# Tuning an antibody Fv against U3-aranetoxin-Ce1a

The target was U3-aranetoxin-Ce1a from *Caerostris extrusa*.

Target sequence: YGDCKKNSDCKAGECCVNTPPFARSTCQKYLQQGEFCAHMGKYNPLGKYINMCPCGKGLKCQLKDVSGPLALFRSRMLTCV

Starting heavy and light chains, each numbered sequentially: VH: QVQLQESGPGLVKPSETLSLTCTVSGFSIQASAIHWVRQAPGKGLEWLGVIALFDLTAYNTPFTSRLTISVDTSKNQFSLKLSSVTAADTAVYYCAREVLGGFDHWGQGTLVTVSS VL: EIVLTQSPDFQSVTPKEKVTITCRASQSVGNYLHWYQQKPDQSPKLLIKHASTLQSGIPSRFSGSGSGTDFTLTINSLEAEDAATYYCQQTKSSPLTFGQGTKLEIK

The two are predicted to dock like this:
Amino acid sequence: YGDCKKNSDCKAGECCVNTPPFARSTCQKYLQQGEFCAHMGKYNPLGKYINMCPCGKGLKCQLKDVSGPLALFRSRMLTCV
Amino acid sequence: QVQLQESGPGLVKPSETLSLTCTVSGFSIQASAIHWVRQAPGKGLEWLGVIALFDLTAYNTPFTSRLTISVDTSKNQFSLKLSSVTAADTAVYYCAREVLGGFDHWGQGTLVTVSS
Amino acid sequence: EIVLTQSPDFQSVTPKEKVTITCRASQSVGNYLHWYQQKPDQSPKLLIKHASTLQSGIPSRFSGSGSGTDFTLTINSLEAEDAATYYCQQTKSSPLTFGQGTKLEIK
């Protein structure tokens, strides 16, 4: 993945992501089915996303039942579906 | 393409700390749960713990006092530290990516031998 | 802790035959049961997820069935490359646990 300042710096299928507290932003792939996501990944007016891309085309970021060791954190575990 | 690769010292002295890294590529590091699993020579698979969303961790009960799993997003690396090791901790150590319950990608594994 | 018990521990099998491996959970895991193949000196490879869903890239001769406590991995028409150790895994409850393994050898 390459450096970016905004989504338009990235290839089709990628978005520009910054992970605070780091200053560097990188192009990352839109999230695939089953990957963790943020609820309502808002489009940043500066043209990039914080921590992660939104879900890919045709997918929604929704709470899903969480089993196993991460079940204690299920209210924080949204998934692309 | 998704890849995971474990690395670290192959030999650790008893009572010291085992320290491993798992370098990942091909997916957003926070978008999947990363598990650590070990396998003693000639034995089955033993789940050690998981990390998700940068800092949500859970550990298998025998390891809760000795095991730390963490992530460095700037390096695309996950780390495992297991303190106070004994010969019983000799194993091949794997990192694996979970998506919807399945561990769909595994590193090739790294052997750690605990010996004087 | 949910204990997974596989049967048999070991089986020597002729190519082209059907192979059945069972996994029994000490309490219900719903469909949170997965199957892995491990060849000597290799990492495990996911075959079946959620009891019956074939993982992408896995030959259709592999299939899984069951729910709750009783699960089966089936290999229709065994190939020589299927010689390996097979593990079931539950992800219903912490800690995650694996079965003890079933080693398949080719006659």
């Amino acid at each position: 993945y390459g450096d970016c300042k905004k989504n338009s710096d990235c290839k089709a299928g990628e978005c520009c992501v910054n992970t605070p507290p780091f200053a560097r932003s990188t192009c990352q792939k839109y999230l695939q089915q089953g990957e963790f996501c943020a609820h309502m990944g808002k489009y940043n007016p500066l043209g990039k996303y914080i921590n992660m891309c939104p879900c890919g085309k045709g997918l929604k970021c929704q709470l899903k039942d969480v089993s196993g060791p991460l079940a204690l954190f299920r209210s924080r575990m949204l998934t692309c579906v | 393409q998704v890849q995971l690769q474990e690395s670290g010292p192959g030999l650790v002295k008893p009572s010291e700390t085992l320290s491993l890294t798992c370098t990942v590529s091909g997916f957003s590091i926070q978008a999947s749960a990363i598990h650590w699993v070990r396998q003693a020579p000639g034995k089955g698979l033993e789940w050690l713990g998981v990390i998700a969303l940068f800092d949500l961790t859970a550990y298998n009960t025998p390891f809760t006092s000795r095991l730390t799993i963490s992530v460095d997003t700037s390096k695309n690396q996950f780390s495992l530290k297991l303190s106070s090791v004994t010969a019983a901790d000799t194993a091949v150590y794997y990192c694996a990516r979970e998506v919807l319950g399945g561990f769909d990608h595994w590193g090739q594994g790294t052997l750690v031998t605990v010996s004087s | 802790e949910i204990v997974l018990t596989q049967s048999p521990d070991f089986q020597s099998v002729t190519p082209k035959e059907k192979v059945t491996i069972t996994c029994r959970a000490s309490q219900s895991v719903g469909n949170y049961l997965h199957w892995y193949q491990q060849k000597p000196d290799q990492s495990p490879k996911l075959l079946i997820k959620h009891a019956s869903t074939l993982q992408s890239g896995i030959p259709s001769r592999f299939s899984g069935s069951g729910s709750g406590t009783d699960f089966t991995l089936t290999i229709n028409s065994l190939e020589a490359e299927d010689a390996a150790t097979y593990y079931c895994q539950q992800t219903k409850s912490s800690p995650l646990t694996f079965g003890q393994g079933t080693k398949l050898e080719i006659k």

Every structure and binding outcome here was predicted by computation, not measured.

## 1. Light S94T

Light S94 rested against target P69. The predicted call on swapping it for threonine: worse. No reliable pose emerged, so crowding of the proline by the extra methyl group was only a guess.

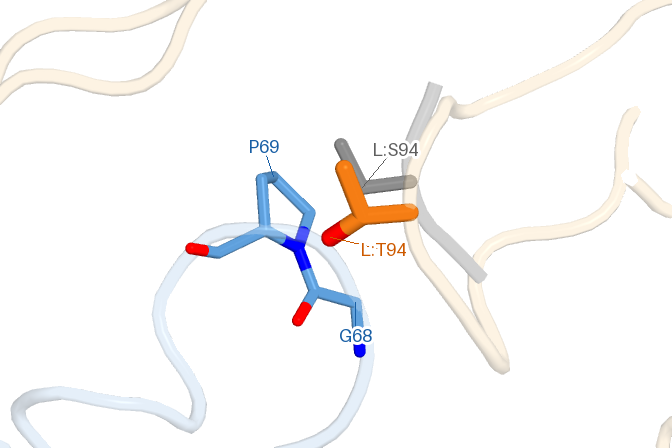
Light S94T beside target G68 and P69, with the old side chain gray, the new one orange and the target blue. The close-ups each come from a single predicted structure, whose polar contacts are dashed; the text counts only contacts that most of the models share.

## 2. Heavy Q30F and L56S

Heavy Q30 hydrogen-bonded to the backbone of target N51 and touched M52, while heavy L56 lay against target F73 and R76. The pair of changes was evaluated, and the prediction was unfavorable. The pose was uncertain, but losing a polar partner or hydrophobic cover could have hurt.

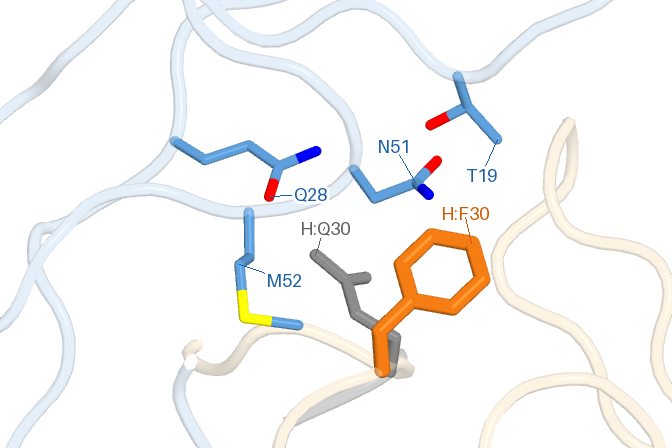
Heavy Q30F with target T19, Q28, N51 and M52.

## 3. Heavy A31N and V50Y

Heavy A31 touched target E35 and paired backbones with F36; heavy V50 met target P69 and L70. Both were enlarged, and the binder's predicted grip loosened greatly. The complex could not be modelled with confidence. Perhaps one or both sites lacked room.

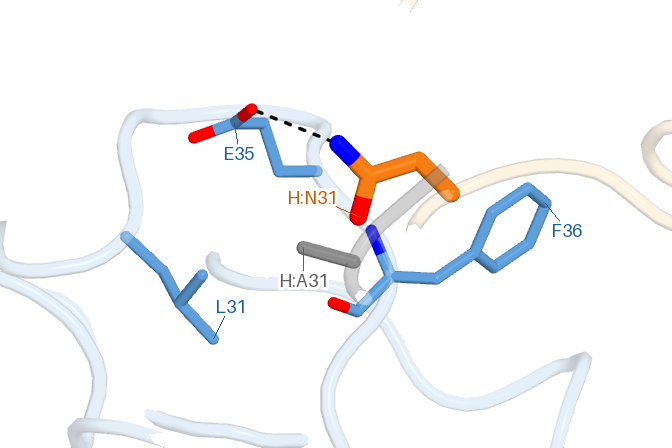
Heavy A31N with target L31, E35 and F36.

## 4. Heavy S32N and F54Y

Heavy S32 only grazed target E35 and F36, as heavy F54 did target N51. With both changed, the computed outcome was an improvement, and this became the parent sequence.

Heavy N32 packed against target E35 and hydrogen-bonded to it, while heavy Y54 met target H39. The longer amide plausibly reached the glutamate better, though either change could have helped. The gain came despite lost contacts, including heavy R97's salt bridge to target E35.

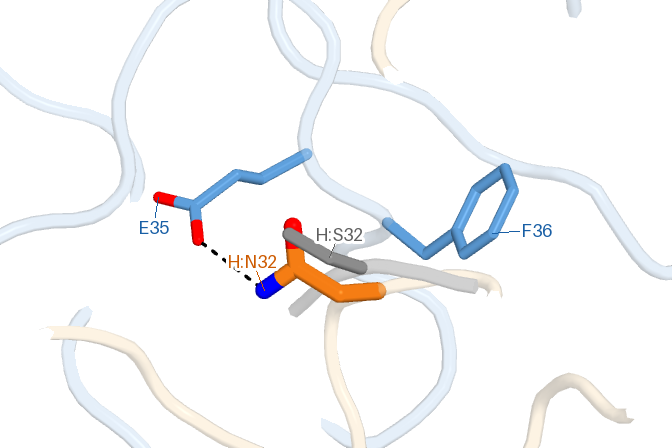
Heavy S32N with target E35 and F36.

## 5. Heavy L53Q and Y54F, light Y32K

Heavy L53 nestled among target F36, A38, R76 and M77. Heavy Y54 touched target H39, and light Y32 touched target S67. Together, the changes were expected to leave the complex about as stable, so the parent sequence stayed.

Contacts faded at all three positions. New packing of heavy A31 on target L31 and heavy L56 on target M77 may have compensated.

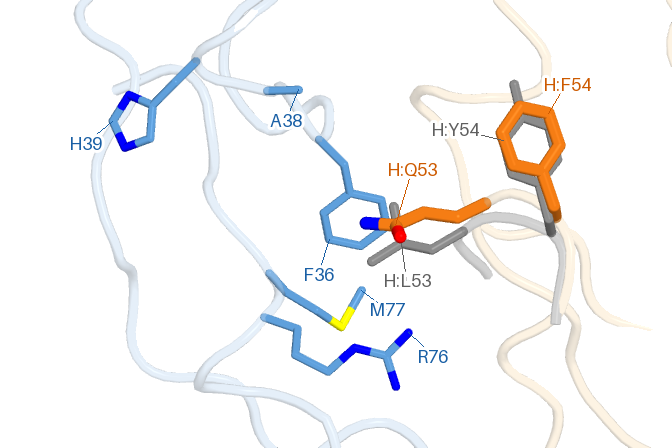
Heavy L53Q and Y54F with target F36, A38, H39, R76 and M77.

## 6. Heavy V99Y, light Y32Q and S93I

Heavy V99 brushed target Q33 and G34, light Y32 leaned on target S67, and light S93 skimmed target G68. With these changes in place, the binder was predicted to bind more loosely.

Heavy Y99 hydrogen-bonded to target Q32 and the Q33 backbone, and light Q32 to target S67. Those bonds may not have repaid the heavy chain's lost packing on target L70 and R76.

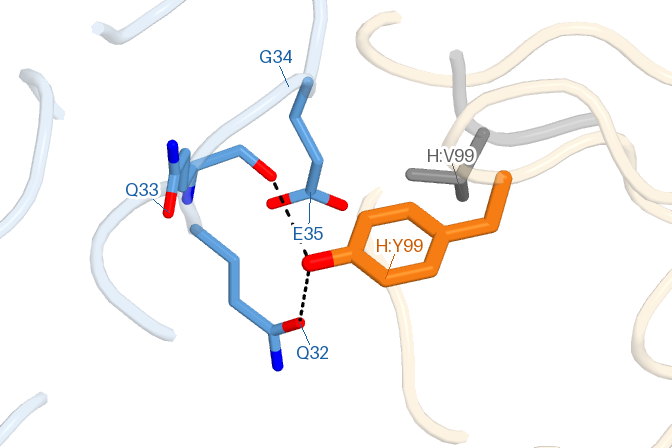
Heavy V99Y with target Q32, Q33, G34 and E35.

## 7. Heavy L53Q, light L96I

Heavy L53 contacted target F36, A38, R76 and M77, and light L96 sat against target P69. The predicted call: no real difference, so neither change was kept.

Heavy Q53 held on to target F36 alone, while light I96 still met target P69. Isoleucine probably preserved that contact by matching leucine's size and greasiness.

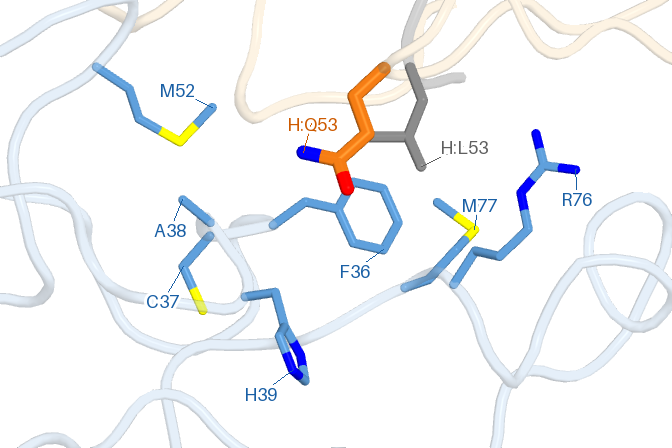
Heavy L53Q with target residues including F36, A38, R76 and M77.

## 8. Light L96W

The same leucine beside target P69 became tryptophan. Its effect on binding was computed to be unfavorable.

Light W96 covered target G68 and P69, but packing elsewhere on target S67, L70 and M77 was lost. The bulky ring likely disturbed the surrounding fit, outweighing a new salt bridge from heavy D55 to target R76.

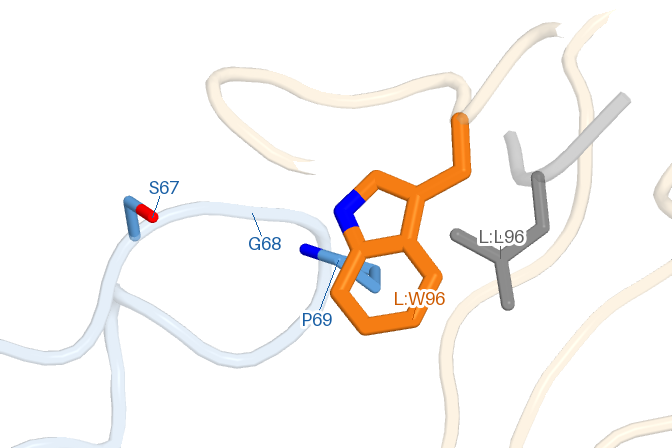
Light L96W with target S67, G68 and P69.

## 9. Heavy S28N and Y54F, light A51R

Heavy S28 lay just within reach of target Q28, L31 and E35. Heavy Y54 touched target H39, and light A51 had no lasting contact. Altering all three tightened the predicted grip, giving a new parent sequence.

Heavy N28 hydrogen-bonded to target Q28 and the N51 backbone, which heavy Q30 released. Heavy F54 still met target H39, light R51 stayed clear, and heavy S74 regained target F22. The new amide was the likeliest contributor, though it was never tested alone.

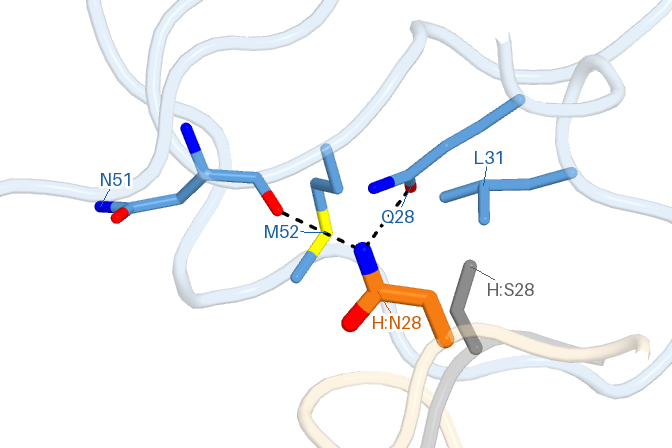
Heavy S28N with target Q28, L31, N51 and M52.

## 10. Heavy L56Q and L100Q, light S93Q

Heavy L56 lay against target F73 and R76, heavy L100 met target G34, and light S93 grazed target G68. All became glutamine, and the modelled outcome was a decline.

The pose shifted. Heavy Q56 kept target F73 and hydrogen-bonded to R74, heavy Q100 kept target G34, and light Q93 brushed target L72. Heavy W47 and V50 both left target P69, a possible cause of the decline.

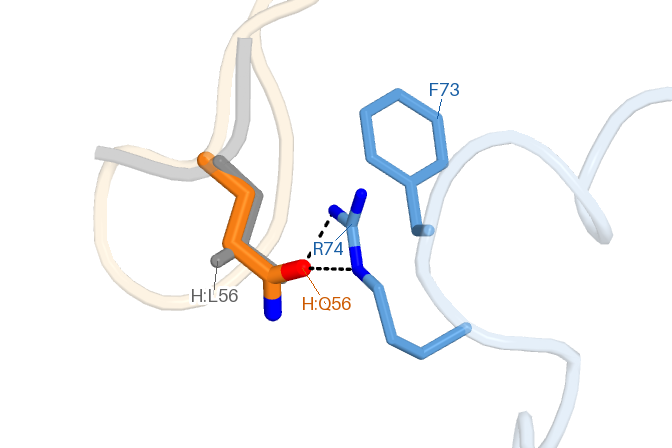
Heavy L56Q with target F73 and R74, the old binder overlaid on the new pose.

## 11. Heavy A52L

Heavy A52 touched target L70. Leucine there was expected to leave binding essentially unchanged, and was not carried forward.

It reached target L70, F73 and M77, but neighboring binder residues lost contact with target F36 and P69. The extra bulk apparently traded one set of contacts for another.

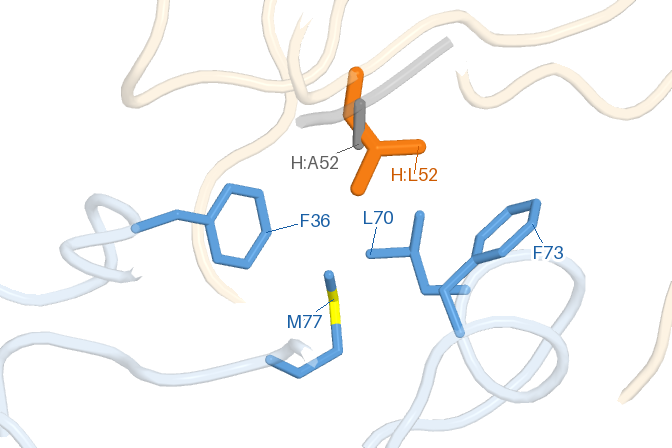
Heavy A52L with target F36, L70, F73 and M77.

## 12. Heavy F54G

Heavy F54 rested its ring on target H39. Once glycine replaced it, the binder was predicted to bind more tightly, and this became the parent sequence.

Heavy G54 made no persistent contact, but the backbone of heavy L53 gained a hydrogen bond to target H39. Removing the ring, or adding glycine's flexibility, may have let the loop settle into that bond, despite some lost packing on target F36 and P69.

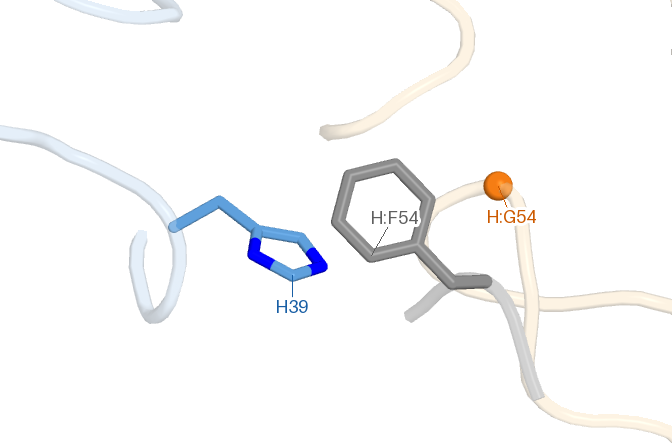
Heavy F54G with target H39.

## 13. Heavy Q30F and L53G, light Y32K

Heavy Q30 skimmed target T19, F36, H39, N51 and M52. Heavy L53 met target F36, R76 and M77 and bonded to H39, while light Y32 touched target S67. The predicted call: slightly worse.

Heavy F30 settled on target T19, but heavy G53 and light K32 made only faint contact. Losing the leucine's packing and backbone bond may have outweighed the gains.

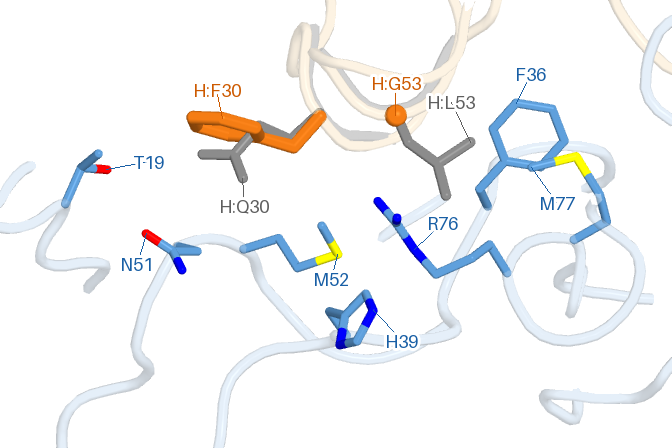
Heavy L53G and Q30F with target residues including T19, F36, H39 and R76.

## 14. Heavy N32R and V99Q, light S93T

Heavy N32 hydrogen-bonded to target E35, heavy V99 brushed target Q33 and G34, and light S93 grazed target G68. Evaluated together, the changes drew an unfavorable prediction.

Heavy R32 formed a salt bridge with target E35 and a hydrogen bond to Q32. Heavy Q99 bonded to the target Q33 backbone, and light T93 remained peripheral. These contacts did not explain the result, though packing was lost elsewhere on target M52, K64 and M77.

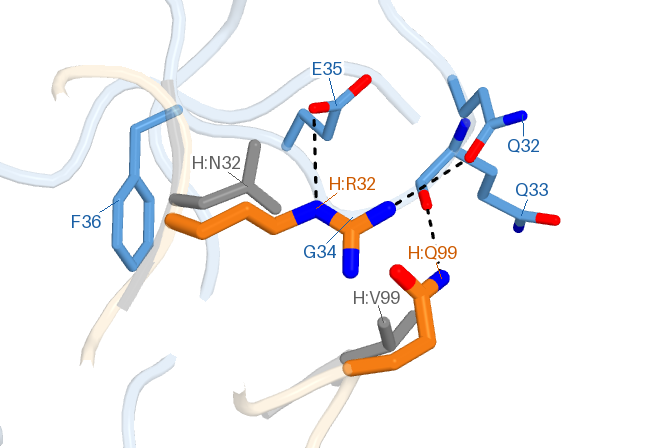
Heavy N32R and V99Q with target Q32 through F36.

## 15. Heavy N28S, L53P and G101N

Heavy N28 bonded to target Q28 and N51, heavy L53 engaged target F36, H39, R76 and M77, and heavy G101 had no stable contact. With all three altered, the predicted grip loosened sharply.

Heavy S28 lost the amide's hydrogen bonds, and heavy P53, which lacks a backbone NH, kept only target F36. A new bond from heavy N101 to target S67 apparently could not compensate.

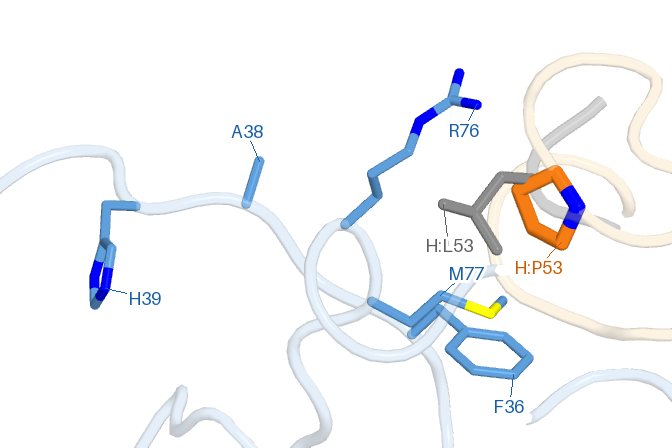
Heavy L53P with target F36, A38, H39, R76 and M77.

## The best design

The design from step 12 was the best, with far better predicted binding than the start and a confidently modelled interface. It carried heavy S28N, S32N and F54G, plus light A51R.

Final sequences: VH: QVQLQESGPGLVKPSETLSLTCTVSGFNIQANAIHWVRQAPGKGLEWLGVIALGDLTAYNTPFTSRLTISVDTSKNQFSLKLSSVTAADTAVYYCAREVLGGFDHWGQGTLVTVSS VL: EIVLTQSPDFQSVTPKEKVTITCRASQSVGNYLHWYQQKPDQSPKLLIKHRSTLQSGIPSRFSGSGSGTDFTLTINSLEAEDAATYYCQQTKSSPLTFGQGTKLEIK

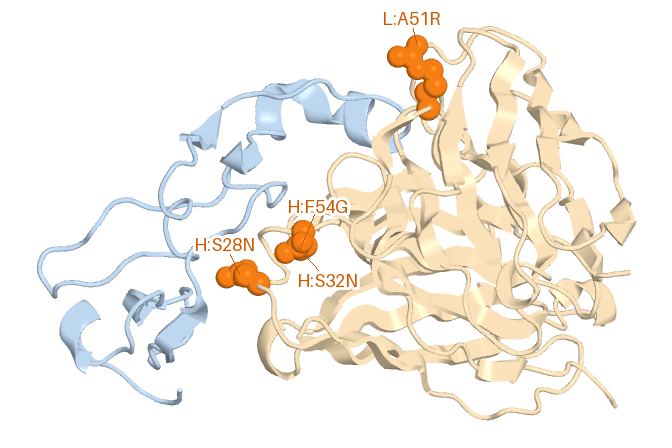
The final complex, with the target pale blue, the binder pale orange and side chains that differ from the start as orange spheres.

## What this target wants

The predictions favored asparagines at heavy 28 and 32, hydrogen-bonding to target Q28, N51 and E35, although both arrived alongside other changes. Glycine at heavy 54 was the only gain isolated by a single change.

They also favored keeping hydrophobic cover on the target's helical stretch: heavy W47 and V50 and light L96 around target P69 and L70, and heavy L56 against target F73 and R76. Heavy L53 bridged target F36 and M77, though variants with glutamine there fared about as well. Backbone bonds tied heavy A31 to target F36, and light T91 and K92 to the target's S67–G68 segment.

The predictions argued against extra bulk at light 94 and 96. Less directly, combined changes warned against enlarging heavy 31 and 50, making heavy 56 polar, or putting proline at heavy 53. New hydrogen bonds and salt bridges often failed to improve predicted binding when existing packing was lost along the way.